Engineer: A phenylalanine sits among the exposed aliphatic side chains on the strands of our target, a JAB domain-containing protein from Acinetobacter. The binder is a nanobody, and both chains are numbered sequentially.

Target: QGEKQEVFAVLCLDAELRKLHFKKLFFGSQHSCSVSINQTLRYVLQQQASQIVIAHNHPYGIAQPSPEDIYLTQQLKQACKLLEIHLIDHFIISPDSHFSFSEQQLLTHMKIKQSGLDKAQI

Starting nanobody: EVKLVESGGGLVQPGGSLRLSCAASGSTFRLLIMGWYRQTPGKQRDLVADIIGSTIKIYGDSVKGRFTISRDNTKNTVYLQMNSLKPEDTAVYYCYGESIYGDEYWGQGTQVTVSS

This is the structural model for those sequences.
């Protein structure tokens, strides 16, 4: 088995929850992955998605979000809301488990005070 | 090496029920997507149901309301509860899995036959 890296992926769906496209957008090291909100939304809009799911993995960690994961997700949710795109959930995948932001009530709205942020570490 | 193993297929009368199970063996990672597809001879595989992560369930139009997909969060196992079965549901049912890296896995299939 080779080294595994963090990936950040987006699943694009239409209004009827039909799968349009699934793509790994960003690749990182074993412990982090830089995510661009700008590039993510460019891809999502190119697919004409009205709903999305995002996911990333912790290849050597547990399926729990870091503070950076939470911040990224909240920023992306707000951006999607402005574009009338529904962020359904964010999953974290590990060797032993899943984590769902939706099930843990981490997709509730909040105010984002930092403007201009279009990259985050996961 | 990931292997998907289906079980639970068989012969059932119209209106009856079956429950399919699929377990991934050899996986070192939880699969992001698990699901079920079905195929009749000469046709492409059709989506029956997908479950994405733990919360998102997607059904083919012809089975919506009759079939329920579920997943065990502690292992790579997916289930399909099939109720109110019709002759049109007769097919080979394949378990499907997809990792976050995009690797796709298919089971060998299990026959479901609905006839009186």
């Amino acid at each position: 088995q080779g080294e595994k890296q963090e990936v950040f992926a987006v699943l694009c769906l239409d209004a009827e929850l039909r799968k349009l496209h699934f793509k790994k957008l960003f690749f990182g090291s074993q412990h982090s992955c830089s995510v661009s909100i700008n590039q993510t939304l460019r891809y999502v809009l190119q697919q004409q998605a009205s709903q999305i799911v995002i996911a990333h993995n912790h290849p050597y960690g547990i399926a729990q979000p870091s503070p950076e994961d939470i911040y990224l997700t909240q920023q992306l949710k707000q951006a999607c809301k402005l574009l009338e795109i529904h962020l359904i959930d964010h999953f974290i995948i590990s060797p032993d488990s899943h984590f769902s932001f939706s099930e843990q009530q981490l997709l509730t709205h909040m105010k984002i005070k930092q403007s201009g942020l279009d990259k985050a570490q996961i | 090496e990931v292997k998907l193993v289906e079980s639970g297929g068989g012969l059932v009368q119209p209106g009856g029920s079956l429950r399919l199970s699929c377990a991934a063996s050899g996986s070192t990672f939880r699969l992001l997507i698990m699901g079920w597809y079905r195929q009749t001879p000469g046709k492409q595989r059709d989506l029956v149901a997908d479950i994405i992560g733990s919360t998102i369930k997607i059904y083919g139009d012809s089975v919506k309301g009759r079939f329920t997909i579920s997943r065990d969060n502690t292992k790579n196992t997916v289930y399909l509860q099939m109720n109110s079965l019709k002759p049109e549901d007769t097919a080979v049912y394949y378990c499907y899995g997809e990792s976050i890296y995009g690797d796709e896995y298919w089971g060998q299939g299990t026959q479901v036959t609905v006839s009186s």

Analyst: That is target F91, contacted by the nanobody's L32, I52 and I56. All structures and binding effects here are computed, not measured in a laboratory. Mutated residues are the nanobody's, and their partners are the target's. Each design is compared with the baseline, the best so far.

Engineer: What happens with T55H and Y101L?

Analyst: T55 hydrogen-bonds to D89 and touches E103. Y101 touches V7 and bonds to Q5, K24 and N57. The model finds binding about equally likely, so the baseline stays. H55 keeps its partners and adds F91, while L101 retains V7 and the backbone bond to K24. Gains may offset losses.

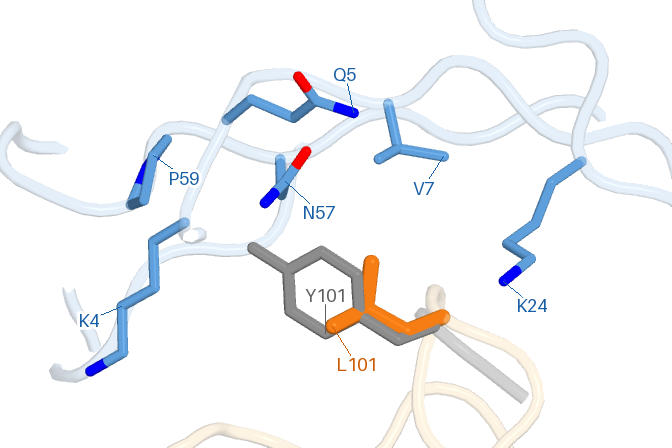
Y101L near target Q5, V7, K24 and N57, with the old side chain gray, the new one orange and target residues blue. In every panel, a dashed line is a polar contact in that particular model; the discussion ignores those that don't recur across predictions.

Engineer: And F29P with T55L?

Analyst: F29, in CDR1, rests against K4, N57, P59 and I93 through P95; T55 bonds to D89. This design is less likely to bind, by the model. Proline makes no lasting contact, and leucine cannot hydrogen-bond to D89. Either loss could matter.

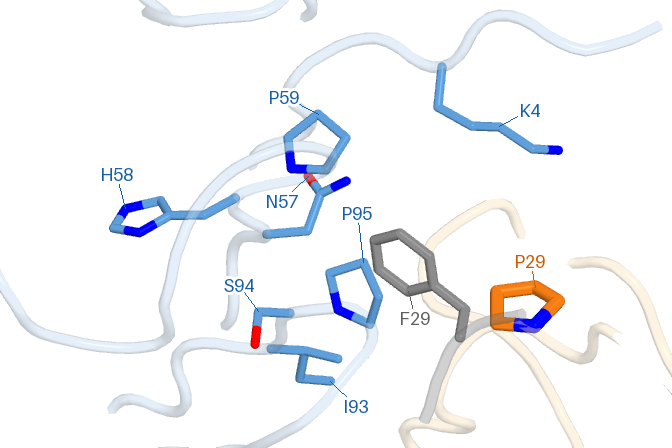
F29P beside target N57, P59, I93 and P95.

Engineer: How about R30K and I58M?

Analyst: R30 bonds to the D96 backbone and touches S97; I58 leans on L17. The predicted chance of binding falls. Lysine loses the bond and methionine only grazes L17. Nanobody D50 and D61 also lose their salt bridges, which may contribute.

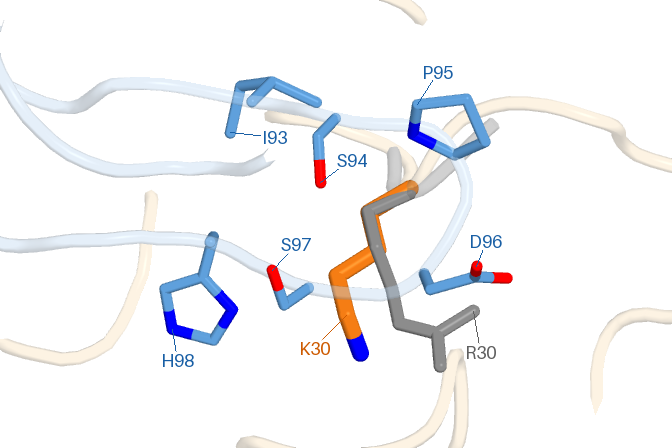
R30K beside target D96 and S97.

Engineer: Suppose R30Y comes with I100W.

Analyst: Besides R30's bond to D96, that replaces I100's packing against A55, H56 and N57. Binding becomes far less likely in the model. Y30 bonds to H98, and W100 also reaches V7, A9, F22 and I93, but nanobody F29 loses part of its footing. The added bulk may displace CDR1.

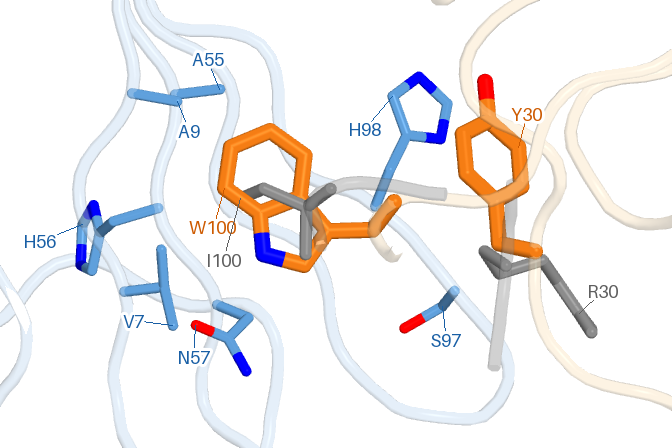
I100W and R30Y with target A55, H56, N57 and H98.

Engineer: What of R30T and D50K?

Analyst: R30 holds the D96 backbone, and D50 forms a salt bridge with K19. The model rates this less likely to bind. T30 finds backbone bonds to S94 and S97, but K50 has no stable partner, plausibly repelled by K19, which pairs with nanobody E98 instead.

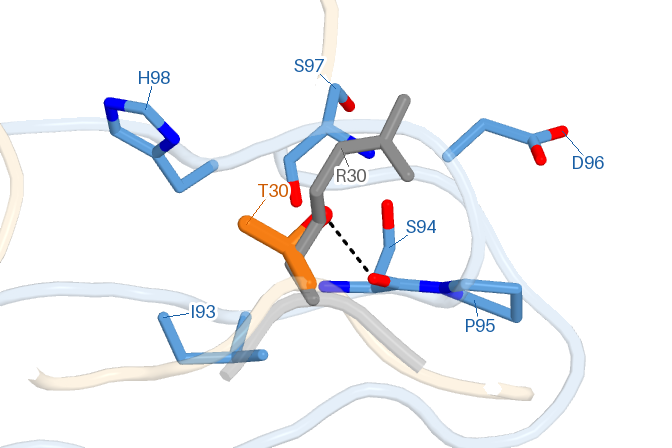
R30T beside target S94, S97 and H98.

Engineer: What do G53D and Y101F do?

Analyst: G53 brushes F91 and H98, while Y101 bonds to Q5, K24 and N57. Predicted binding is less likely. D53 bonds to H98, but F101, lacking the hydroxyl, drops the Q5 and N57 bonds. So did leucine without an overall penalty, so a charge beside F91 may share the blame.

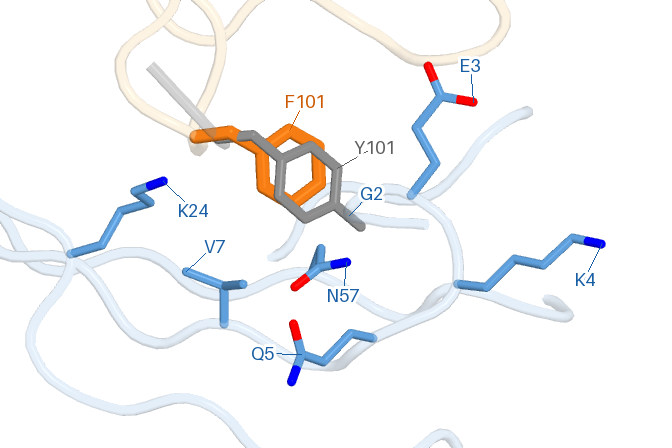
Y101F among target Q5, V7, K24 and N57.

Engineer: And R30Y paired with G102W?

Analyst: R30 bonds to D96, and G102 hardly reaches K24. By the model, this one is less likely to bind. W102 covers F22 through K24, but Y30 only skims I93 and S94. Nanobody L32 loses I93 and I52 loses F91, suggesting a disturbed hydrophobic center.

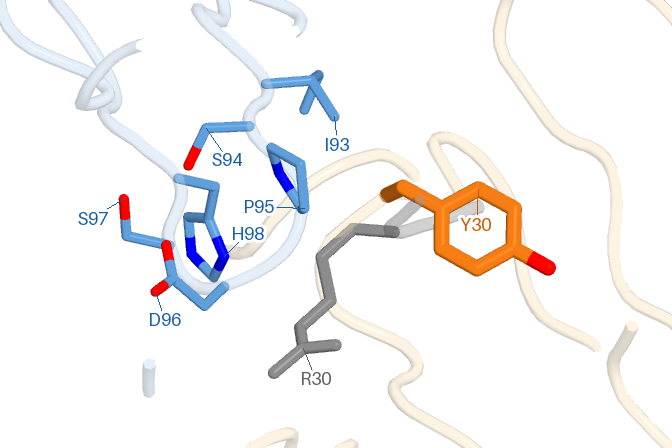
R30Y near target I93, S94 and D96.

Engineer: What about I52D and T55E in CDR2?

Analyst: I52 sits against L11 and F91; T55 bonds to D89 beside E103. The modelled likelihood of binding drops sharply, and no reliable pose emerges. One carboxylate would face hydrophobic side chains and the other acids, both probably costly.

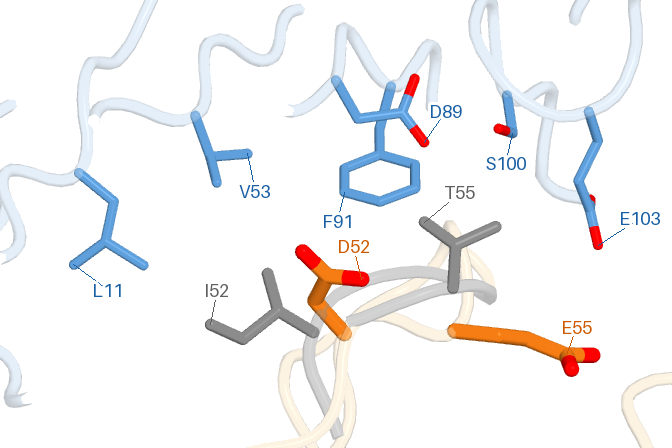
I52D and T55E overlaid on the baseline pose, with target L11, D89, F91 and E103.

Engineer: How does R30S with I52V fare?

Analyst: R30 bonds to D96, and I52 contacts L11 and F91. The pair is less likely to bind, the model says. V52 keeps both partners, while S30 bonds to S94 and H98 instead. Nanobody F29 loses P59 and S94, so CDR1 may be the cause.

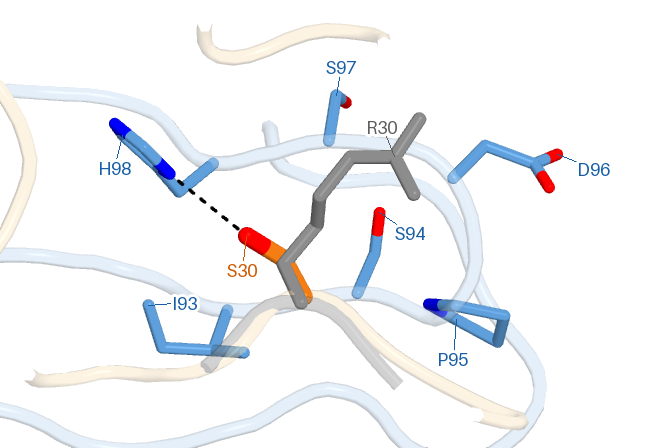
R30S beside target S94, S97 and H98.

Engineer: Then L31K and I58V?

Analyst: L31 has no persistent partner, and I58 touches L17. Binding is predicted to be much less likely, with no dependable placement. The contacts don't explain so large a drop.

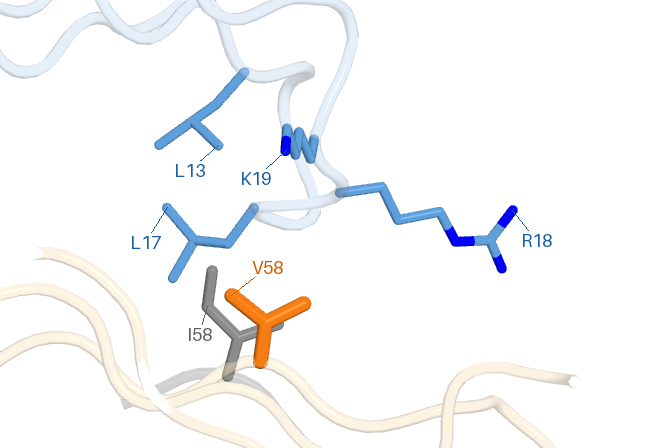
I58V near target L17, R18 and K19.

Engineer: What about R30I and S54H?

Analyst: R30 bonds to D96, and S54 to E103. The model's odds of binding are essentially unchanged. I30 lies along D96 through H98, and H54 keeps the E103 bond while touching H98. New packing may make up for arginine's bond.

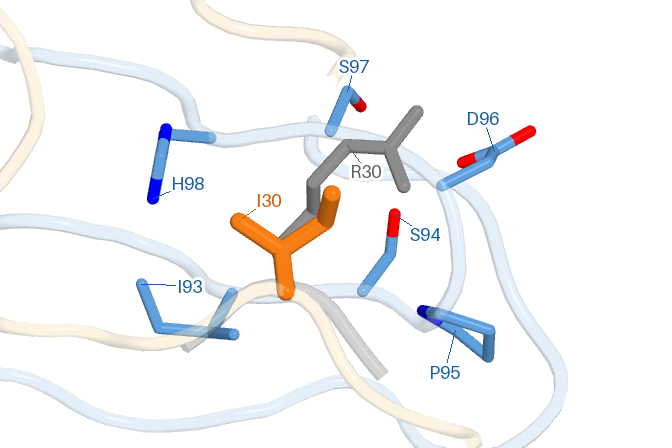
R30I beside target D96, S97 and H98.

Engineer: And G102Q with D103E, in CDR3?

Analyst: G102 just brushes K24, and the nanobody's D103 has no regular contact. This design is more likely to bind, by the model, and becomes the baseline. Q102 bonds to the F22 backbone and lies against F22 and K24, while the new glutamate stays unengaged. An amide pairing with a strand edge is the likelier explanation, though neither mutation appears alone.

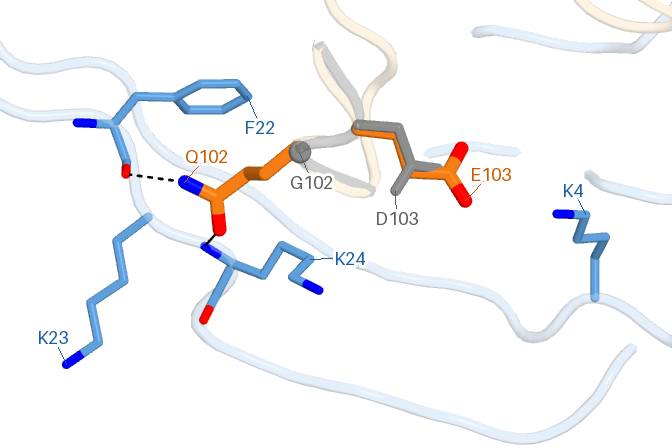
G102Q and D103E near target F22, K23 and K24.

Engineer: From there, Y101R and Q102N?

Analyst: Y101 bonds to Q5, K24 and N57; Q102 bonds to F22 and packs there and on K24. Binding looks about as likely to the model, so neither is kept. R101 bonds to backbone at G2, E3 and Q5. N102 loses the packing but keeps the F22 bond, which may be what counts.

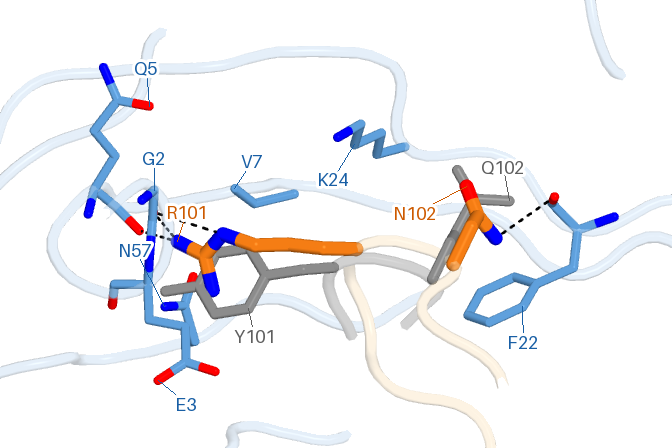
Y101R and Q102N with target G2, E3, Q5 and F22.

Engineer: What follows from I56Y and Q102Y?

Analyst: I56 nestles against V53, I88 and F91, and Q102 holds the F22 backbone. The model makes binding far less likely and cannot place the nanobody confidently. A ring may overfill the site of nanobody I56, and the amide at 102 is gone.

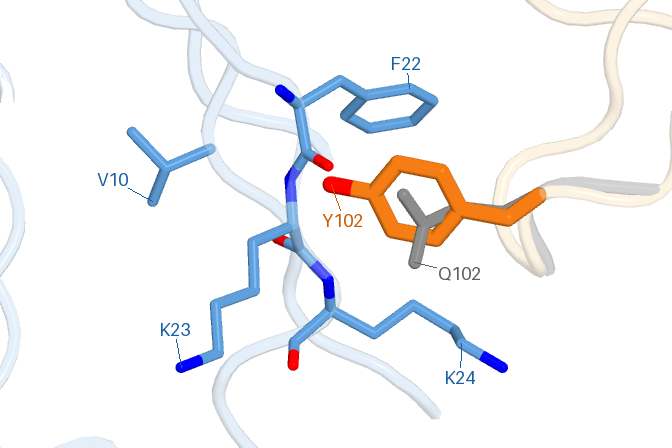
Q102Y overlaid on the baseline pose, near target F22 and K24.

Engineer: And D50F with S54G?

Analyst: D50 pairs with K19, while S54 bonds to E103 and touches H98. The computed chance of binding declines. F50 scarcely meets K19 and G54 has no steady partner, so the missing polar interactions probably explain it.

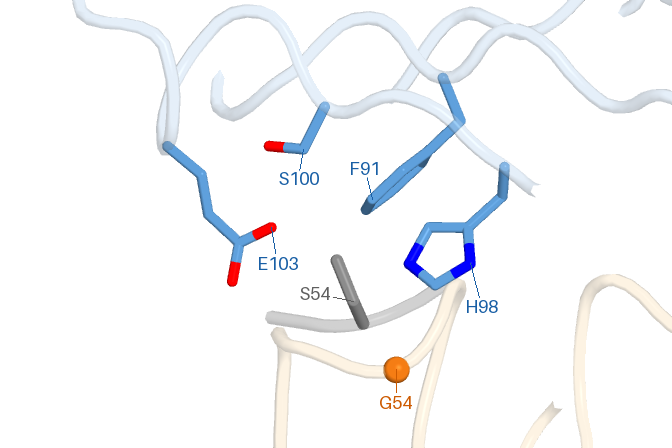
S54G near target H98 and E103.

Engineer: What about I52A and I100D?

Analyst: I52 covers L11 and F91; I100 now touches V7 as well as A55 through N57. This is far less likely to bind, by the model, and yields no trustworthy pose. Alanine probably leaves a gap, while aspartate would bury a charge.

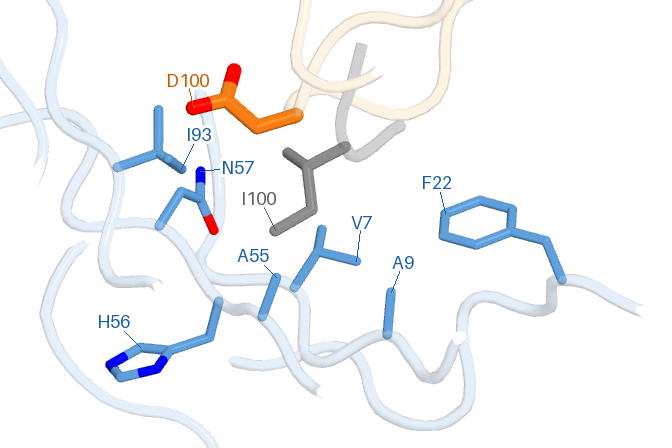
I100D among target V7, A55, H56 and N57.

Engineer: How about I52V with S54T?

Analyst: I52 contacts L11 and F91, and S54 meets H98 and E103. The model finds binding more likely, making this the baseline. Both new residues keep those partners, and nanobody I58 shifts from L17 to K19. Threonine's extra methyl and the smaller valine may fit better together, but the contacts don't settle it.

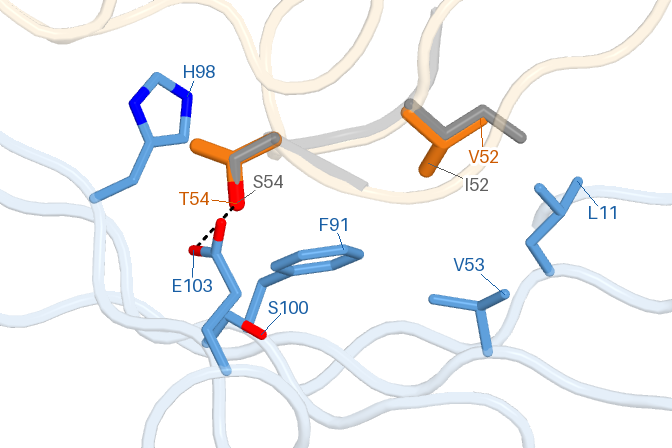
S54T and I52V with target L11, F91, H98 and E103.

Engineer: And I100Y with Q102I?

Analyst: I100 packs against V7 and A55 through N57; Q102 now bonds to the backbones of F22 and K24. Predicted binding becomes far less likely, without a credible pose. Tyrosine may be too bulky, and isoleucine's side chain cannot hydrogen-bond.

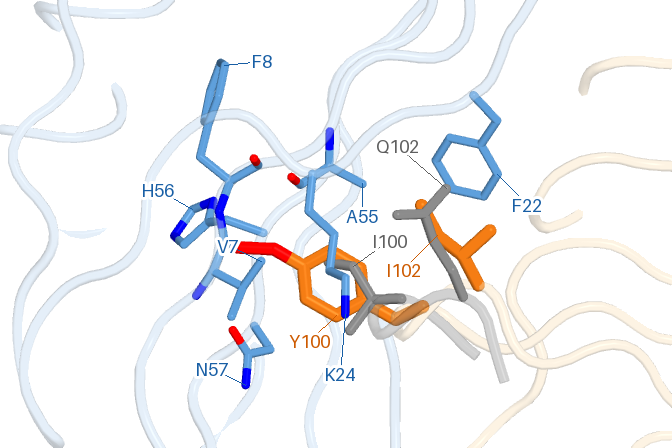
I100Y and Q102I with target F22, K24, A55 and N57.

Engineer: Which design comes out best?

Analyst: The one carrying I52V, S54T, G102Q and D103E. It is more likely to bind than the start, by the model, and its predicted interface is confident.

Final nanobody: EVKLVESGGGLVQPGGSLRLSCAASGSTFRLLIMGWYRQTPGKQRDLVADIVGTTIKIYGDSVKGRFTISRDNTKNTVYLQMNSLKPEDTAVYYCYGESIYQEEYWGQGTQVTVSS

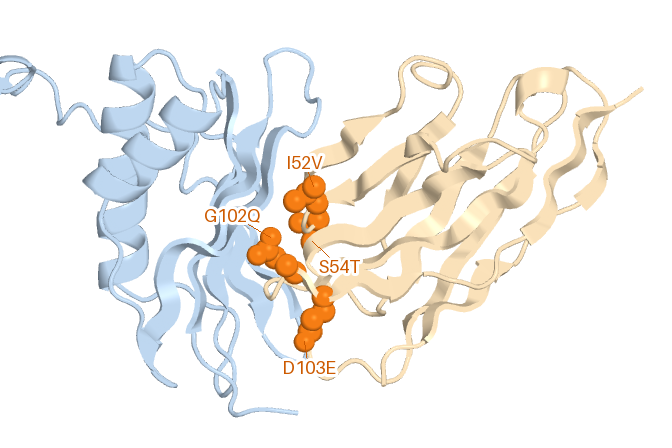
The whole final complex, with the target pale blue, the nanobody pale orange and side chains changed from the start as orange spheres.

Engineer: So what does this target want?

Analyst: The predictions favor medium-sized aliphatic side chains at the center: nanobody L32, V52 and I56 around target F91, and I100 against target V7 and A55. Around these, they favor an acid at nanobody 50 for target K19, hydrogen-bond donors at 54 and 55 for target E103 and D89, and an amide at 102 for the target's F22 backbone. Nanobody 101 accepts some variety, while most designs replacing R30 lose ground.

They disfavor charges or alanine at nanobody 52, acid at 55 or 100, and large rings at 56, 100 or 102, even when contacts increase. Since the mutations come in pairs, each single-position preference remains an inference.